# Side-chain changes in a nanobody against Vibrio DOPA 4,5-dioxygenase

The target is DOPA 4,5-dioxygenase from Vibrio.

Target sequence: MTLPSKGFEHYHAHVYFDQSTLEKATQLRQRIADKFDLVLGRVHNKPVGPHPCWSYQVLFTQEVFEELIAWLDSHRDGLTVLLHPEAGEFLIDHTQRAGWLGEPVALNLGTKD

Starting nanobody, numbered sequentially along the chain: EVQLLESGGGEVQPGGSLRLSCAASGLTILYNRLSWYRQAPGKQREWVSTIPAQGSTSYAESVKGRFTISRDNAKNTLYLQMSSLRAEDTAVYYCAKSRAGYQPGSETDLSWGQGTLVTVKP

Predicted structure:
Amino acid sequence: MTLPSKGFEHYHAHVYFDQSTLEKATQLRQRIADKFDLVLGRVHNKPVGPHPCWSYQVLFTQEVFEELIAWLDSHRDGLTVLLHPEAGEFLIDHTQRAGWLGEPVALNLGTKD
Amino acid sequence: EVQLLESGGGEVQPGGSLRLSCAASGLTILYNRLSWYRQAPGKQREWVSTIPAQGSTSYAESVKGRFTISRDNAKNTLYLQMSSLRAEDTAVYYCAKSRAGYQPGSETDLSWGQGTLVTVKP
Repeated sequence: MTLPSKGFEHYHAHVYFDQSTLEKATQLRQRIADKFDLVLGRVHNKPVGPHPCWSYQVLFTQEVFEELIAWLDSHRDGLTVLLHPEAGEFLIDHTQRAGWLGEPVALNLGTKD
Repeated sequence: EVQLLESGGGEVQPGGSLRLSCAASGLTILYNRLSWYRQAPGKQREWVSTIPAQGSTSYAESVKGRFTISRDNAKNTLYLQMSSLRAEDTAVYYCAKSRAGYQPGSETDLSWGQGTLVTVKP
């Protein structure tokens, strides 16, 4: 576990998966919705923006930071999760400020999305 | 710092309508669970309505069908549209913010606005 940089107000979590883990990722998405009151993005069954595989995002704030991250690490069931602040600095937010649950993956950082 | 500022209160006849606003600063309402509460003279503050960050709005039984909670994320403003007003709706109305990201029953603190008075003539 590598935590994202603290001290920011807004964060994204991106749950990564592929066709073989889609059911697991979808079940996790529902468990997040049941446990937390957070904005959940669409399930993407293709790479989008900087994300090299399938994903969905979870929008959260500093107020739930520690509880959400600990809960995700306990319940991700082997899925990789990217964590980053949404601080307006795309490259820095996704590199120096990013954290990872599970094995990090290489991001497509030539894309602004 | 978080600030919640209610407006739109006033005096109204029974059966009338009012729209309350809650302008937020120091927070982005998109991420937040927001509620309206009210407090009649001499009574405890009671829950009226909630709009979650994601999912369906909810209402106290006494206001269901008459009140509508909504928000405008672009204006960072919460609303309560009140219609078919009754004398028992007379109260100071407060908007409130739960800790962002928590479902009901897991939060311990609310942040409150200053309130706006709604008076429905008897």

Every structure and binding outcome described here is computed rather than measured.

## The CDR loops around target E9 and A33 to D37

Round 1 makes two changes to the binder, L27Y in CDR1 and Q103R in CDR3. L27 only grazes target E9, whereas Q103 hydrogen-bonds to the backbone of target A33 and F36 and rests against F36 and D37. The double variant is predicted to bind the target far worse than the starting design, which remains the running best. The variant has no reliable placement on the target, so there are no new contacts to read, and either change could be responsible.

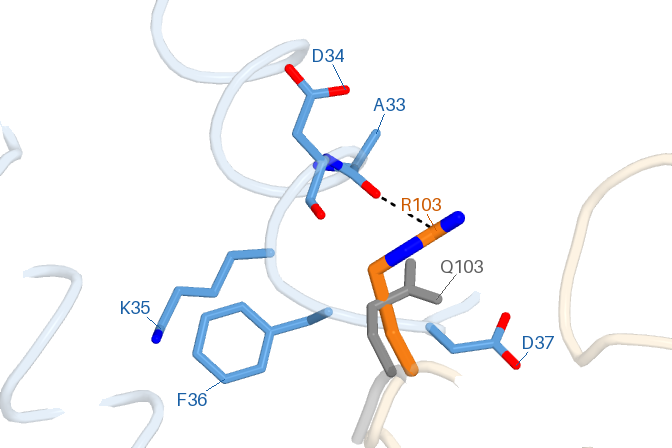
Binder change Q103R beside target A33 to D37, with the old side chain in gray, the new one in orange and target residues in blue. In every panel, a dashed line is a polar contact in that particular model; only those that persist from model to model count as bonds in the text.

Round 2 tries P52S in CDR2, where the proline makes only glancing contact with target D37. Against the running best, P52S is predicted to make the nanobody a better binder, and it is carried forward. The serine touches D37 just as lightly, but nearby binder Q54 gains a hydrogen bond to the backbone of target L38. Proline restricts the shape of a backbone, so replacing it may let the loop settle where its neighbor can reach a new partner.

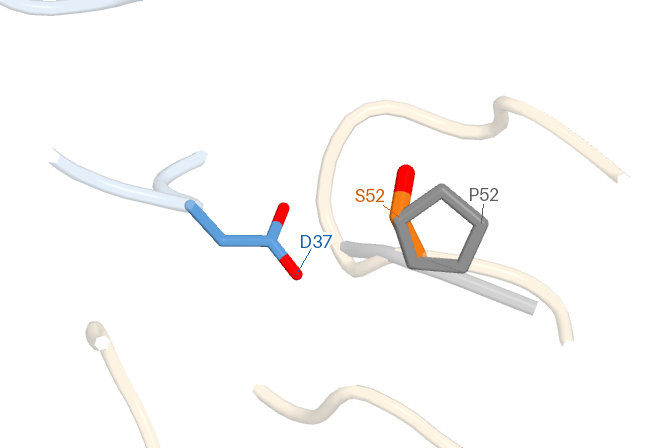
Binder change P52S beside target D37.

## Around target E63

Round 3 makes R99D in CDR3, reversing the charge of an arginine that only brushes target E63. R99D in the binder is expected to lower affinity for the target sharply, and it is set aside. No dependable bound arrangement emerges. A plausible reason is electrostatic: an arginine can complement an acidic surface with little direct contact, while an aspartate would be repelled.

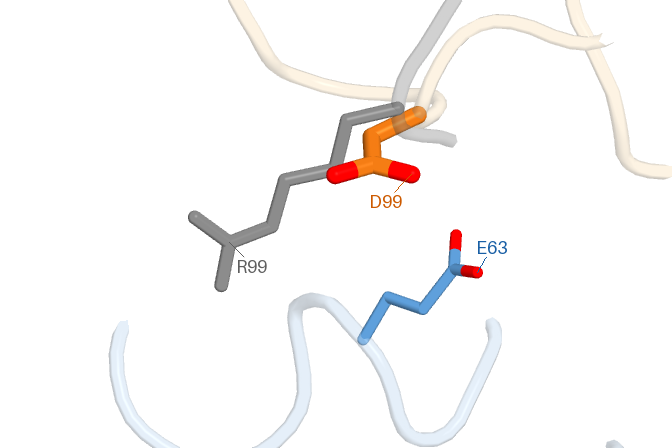
Binder change R99D beside target E63.

Round 4 combines R99Y with Y102S. Binder R99 lightly touches target E63, while binder Y102 lies against target V64 and E67 and hydrogen-bonds to E67 and the backbone of E63. Taken together, the changes appear to strongly disfavor binding in the prediction, and neither is kept. The variant cannot be placed with confidence. It gives up both a positive charge and a well-connected ring at position 102, and this round cannot separate the costs.

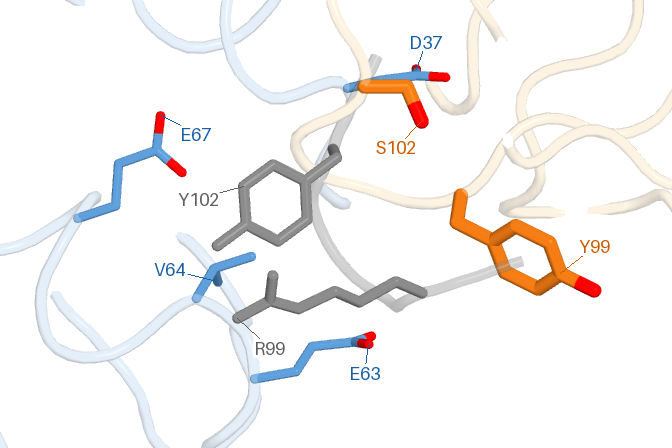
Binder changes R99Y and Y102S with target D37, E63, V64 and E67.

Round 5 tries N32K in CDR1, where the asparagine has marginal contact with target E63. The predicted effect on binding is strongly unfavorable, so N32 stays. No trustworthy complex is available to explain this. Lysine near a glutamate sounds attractive, but the longer side chain may not fit at this point in the loop.

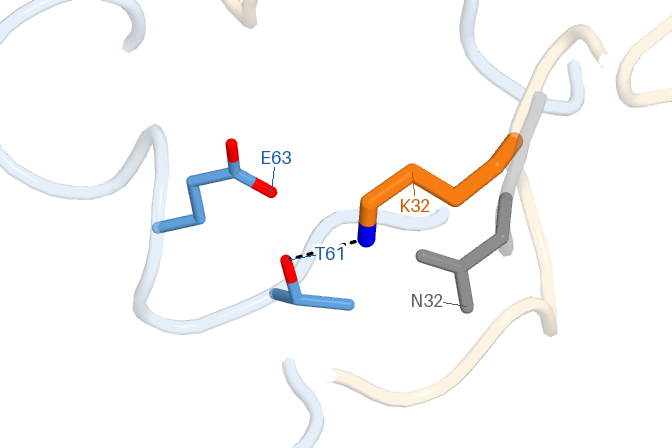
Binder change N32K beside target T61 and E63.

## The target's strands and the A33 to D37 stretch

Round 6 pairs Y31R in CDR1 with A53V in CDR2. Y31 sits against the target's strand residues H10, L59, F60 and T61, while A53 touches target D37 and hydrogen-bonds to it through the binder backbone. This variant binds the target far worse in the prediction and is dropped. Its position on the target is unresolved. Arginine may be a poor substitute for a ring on a partly hydrophobic patch, or branched valine may crowd D37, but neither change is tested alone.

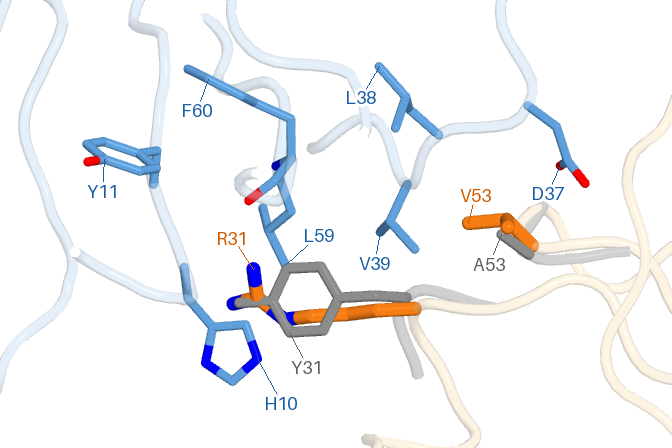
Binder changes Y31R and A53V, laid onto the earlier design's pose, with target H10, Y11, D37 to V39, L59 and F60.

Round 7 makes Q103K. The binder's glutamine hydrogen-bonds to the backbone of target A33 and F36 and leans on F36 and D37. Against the running best, Q103K is predicted to give a better binder, and it joins P52S. The lysine keeps the bond to A33, loses the one to F36, and lies along target D34, K35, F36 and D37. Its flexible chain probably follows this surface well, and its positive charge should suit the aspartates and the exposed carbonyls at the end of a helix.

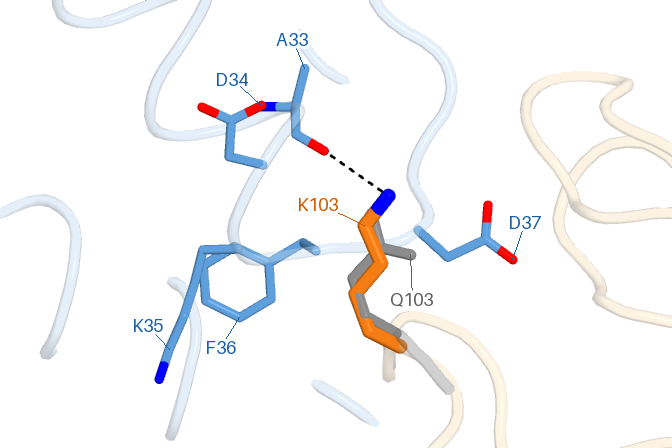
Binder change Q103K beside target A33 to D37.

## CDR3 against target E63 to E67

Round 8 tries Y102I, replacing the tyrosine that covers target V64 and E67 and hydrogen-bonds to E67. Y102I in the binder is expected to reduce affinity greatly, so the tyrosine is retained. Isoleucine only skims target D37, V64 and E67. Hydrophobic character seems insufficient here, since the shorter, branched side chain has neither the ring's reach nor its hydroxyl.

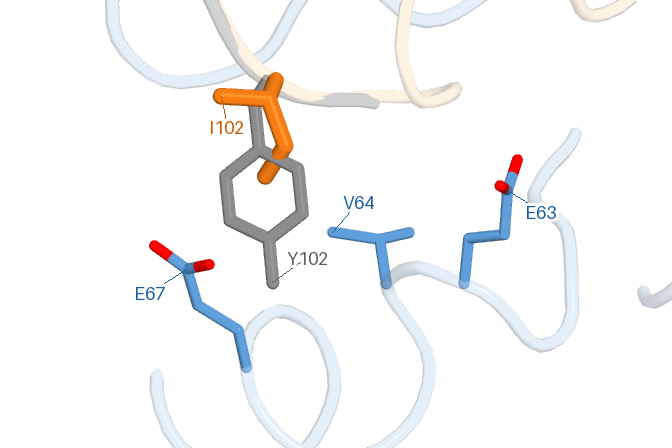
Binder change Y102I with target E63, V64 and E67.

Round 9 makes R99N. In the current running best, R99 rests against target E63 and hydrogen-bonds to its backbone. Taken on its own, R99N is predicted to disfavor binding heavily, and it is not kept. Asparagine scarcely reaches E63, and binder K103 also loses its packing against target D34 and D37. The arginine's length and charge may help hold CDR3 in place, which would explain why the loss spreads along the loop.

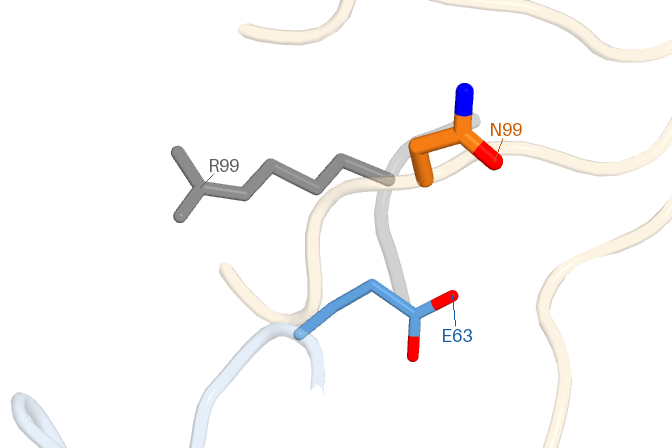
Binder change R99N beside target E63.

## CDR2 against the target's backbone

Round 10 shortens a CDR2 side chain by one methylene group with Q54N. Q54 hydrogen-bonds to the backbone of target A33, F36 and L38, and it also touches target D37 and bonds to it through its own backbone. For predicted binding, Q54N is unfavorable, and the glutamine stays. Asparagine has only faint contact with D37 and L38. The amide group is the same, so the likely problem is reach.

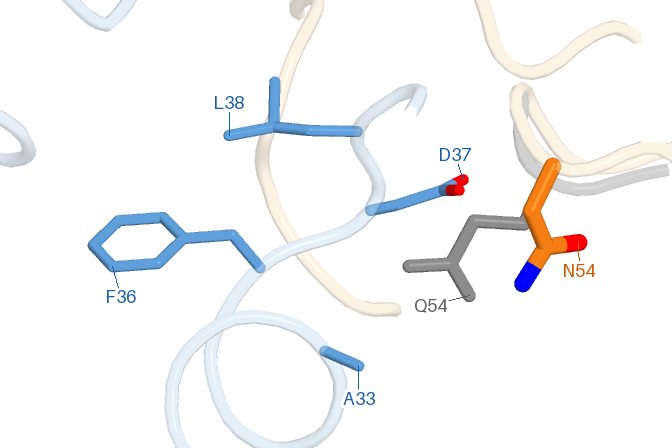
Binder change Q54N with target A33, F36, D37 and L38.

Round 11 tries Q54R, replacing the same glutamine and its links to target A33, F36, D37 and L38. The Q54R variant is computed to bind the target far worse and is discarded. Arginine still bonds to the backbone of A33, F36 and L38, and it presses against A33 and L38. However, the D37 contacts disappear, and binder L30 comes away from target V39. Making room for the larger side chain may shift the binder enough to spoil contacts elsewhere.

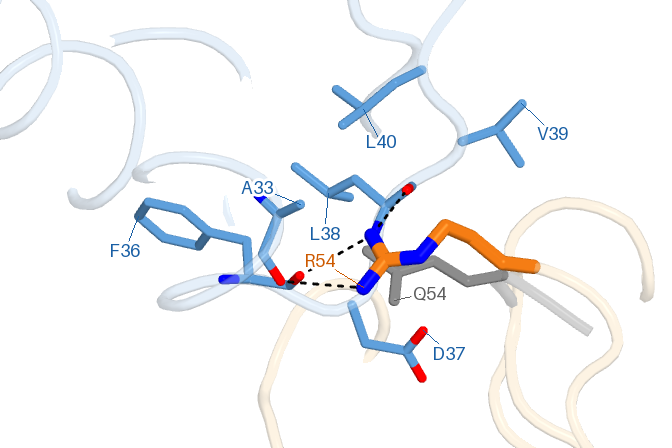
Binder change Q54R with target A33 and F36 to L40.

## Between target D37 and T61 to E67

Round 12 makes G101S in CDR3, where the glycine forms a backbone-to-backbone hydrogen bond with target D37. Against the running best, G101S is predicted to leave a much poorer binder, so glycine remains. No convincing complex is obtained. With the backbones this close there may be no room for a side chain, or the loop may need a bend that only glycine adopts easily.

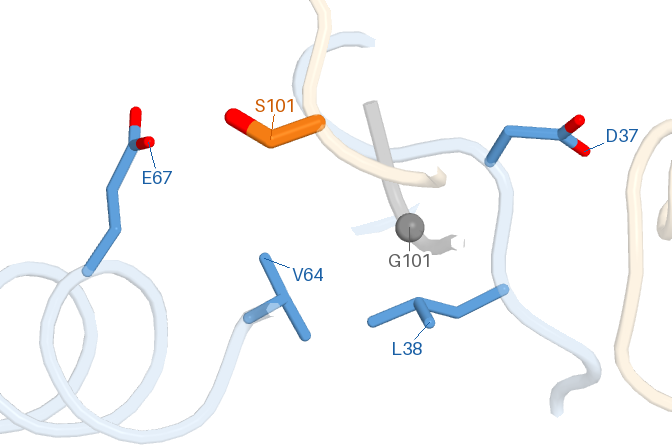
Binder change G101S, laid onto the earlier design's pose, with target D37, L38, V64 and E67.

Round 13 tries A100W. The binder's alanine sits against target E63 and hydrogen-bonds to it through the binder backbone. A100W is expected to lower affinity for the target steeply and is left behind. The variant finds no well-defined seat on the target. The bulky indole ring probably prevents the close approach that alanine allows.

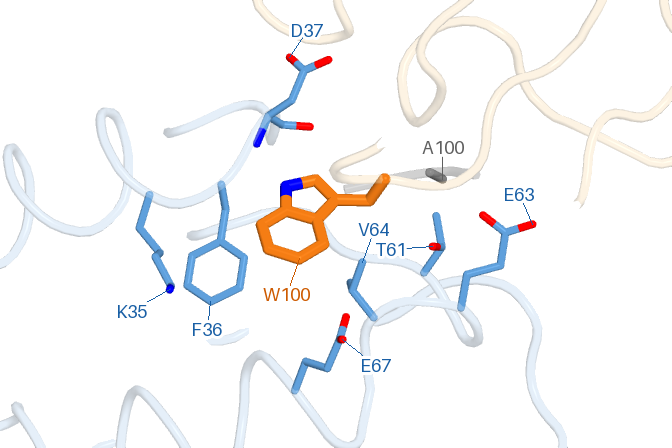
Binder change A100W with target K35 to D37, T61, E63, V64 and E67.

Round 14 combines A53G with G101D. Both original binder residues use their backbones to hydrogen-bond to target D37, and A53 also rests against it. As a pair, the changes are modelled as strongly disfavoring binding, and the running best stands. The placement is too uncertain to give contacts. Aspartate adds a side chain where even serine fares badly and brings negative charge toward D37, so G101D is a reasonable suspect, although A53G may contribute.

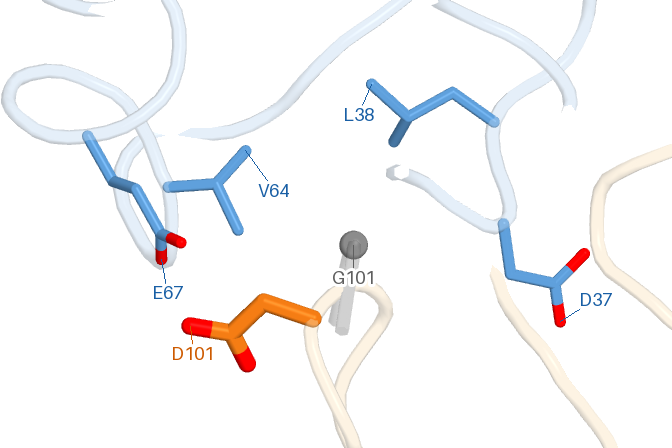
Binder change G101D with target D37, L38, V64 and E67.

Round 15 pairs A100S with T108D, both in CDR3. A100 has its packing and backbone hydrogen bond with target E63, while T108 has no consistent contact with the target. The predicted effect on binding is favorable, and both changes enter the running best. S100 preserves the E63 contacts and now touches and hydrogen-bonds to target T61, while D108 still has no steady partner on the target. A small hydroxyl reaching T61 is a plausible explanation, but an indirect effect of D108 cannot be excluded.

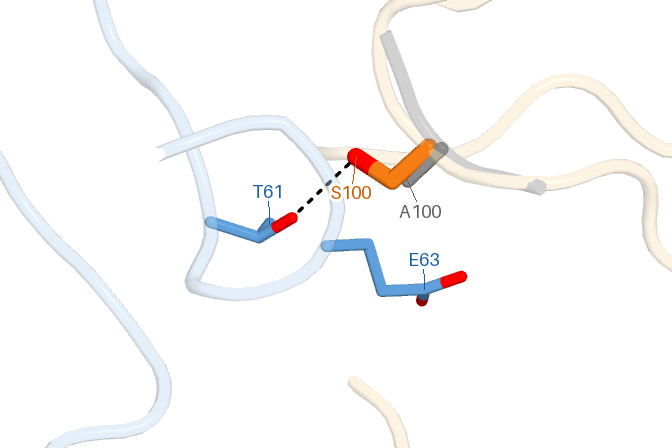
Binder change A100S beside target T61 and E63.

Round 16 tries Y102M, at the tyrosine that still lies on target V64 and E67 and hydrogen-bonds to E67. The Y102M variant is predicted to bind the target far worse and is not adopted. Methionine only grazes target D37 and V64, and binder Q54 loses its bond to the backbone of target L38. As with isoleucine, a nonpolar chain apparently cannot stand in for a rigid ring tipped with a hydroxyl.

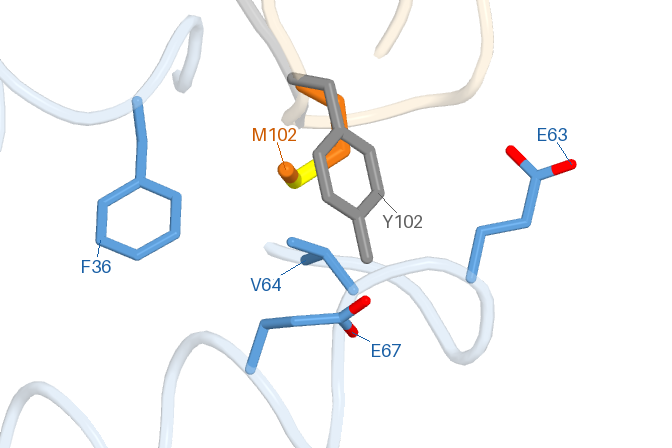
Binder change Y102M with target F36, E63, V64 and E67.

## The whole interface

The best design in the series comes from round 15 and carries P52S, A100S, Q103K and T108D. It is predicted to bind far better than the starting design, with moderate confidence in the modelled interface.

Its sequence is: EVQLLESGGGEVQPGGSLRLSCAASGLTILYNRLSWYRQAPGKQREWVSTISAQGSTSYAESVKGRFTISRDNAKNTLYLQMSSLRAEDTAVYYCAKSRSGYKPGSEDDLSWGQGTLVTVKP

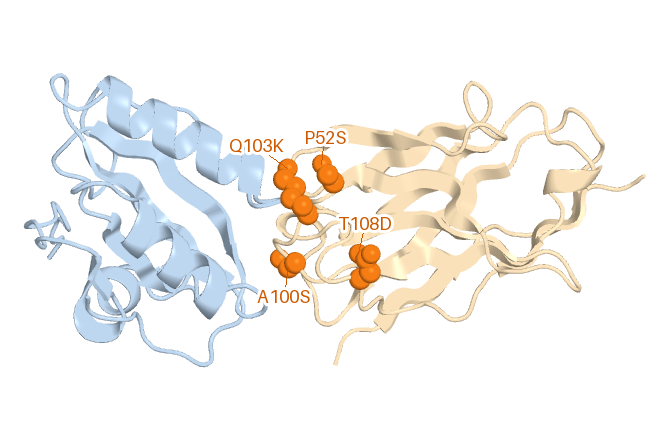
The whole final complex, with the target in pale blue, the binder in pale orange and the side chains that differ from the start as orange spheres.

The predictions favor a binder that fits closely around the target's acidic D37, E63 and E67. Binder R33 and K97 form salt bridges with D37 and E63 respectively, though neither is varied here. On the target's strands, binder T28 hydrogen-bonds to H10 and binder Y31 covers H10 and L59 to T61, while binder L30 meets target V39 nearby. The case for a ring at position 31 rests mainly on those contacts, since it is never changed alone.

In CDR2, the predictions prefer serine to proline at 52 and favor glutamine at 54, which seems long enough to reach the target backbone without displacing its neighbors. In CDR3, they favor arginine at 99, despite its variable direct contact, and a small residue at 100, with serine reaching target T61 in a design that also carries D108. They also favor glycine at 101, tyrosine at 102 for its ring and hydroxyl, and lysine at 103.

The predictions argue against bulk at binder position 100, a side chain at 101, a nonaromatic residue at 102 and the loss of arginine at 99. They also discourage adding positive charge simply because the site is acidic: Q103K improves predicted binding, but N32K and Q54R greatly weaken it. A charge appears to help only where the side chain carrying it also fits.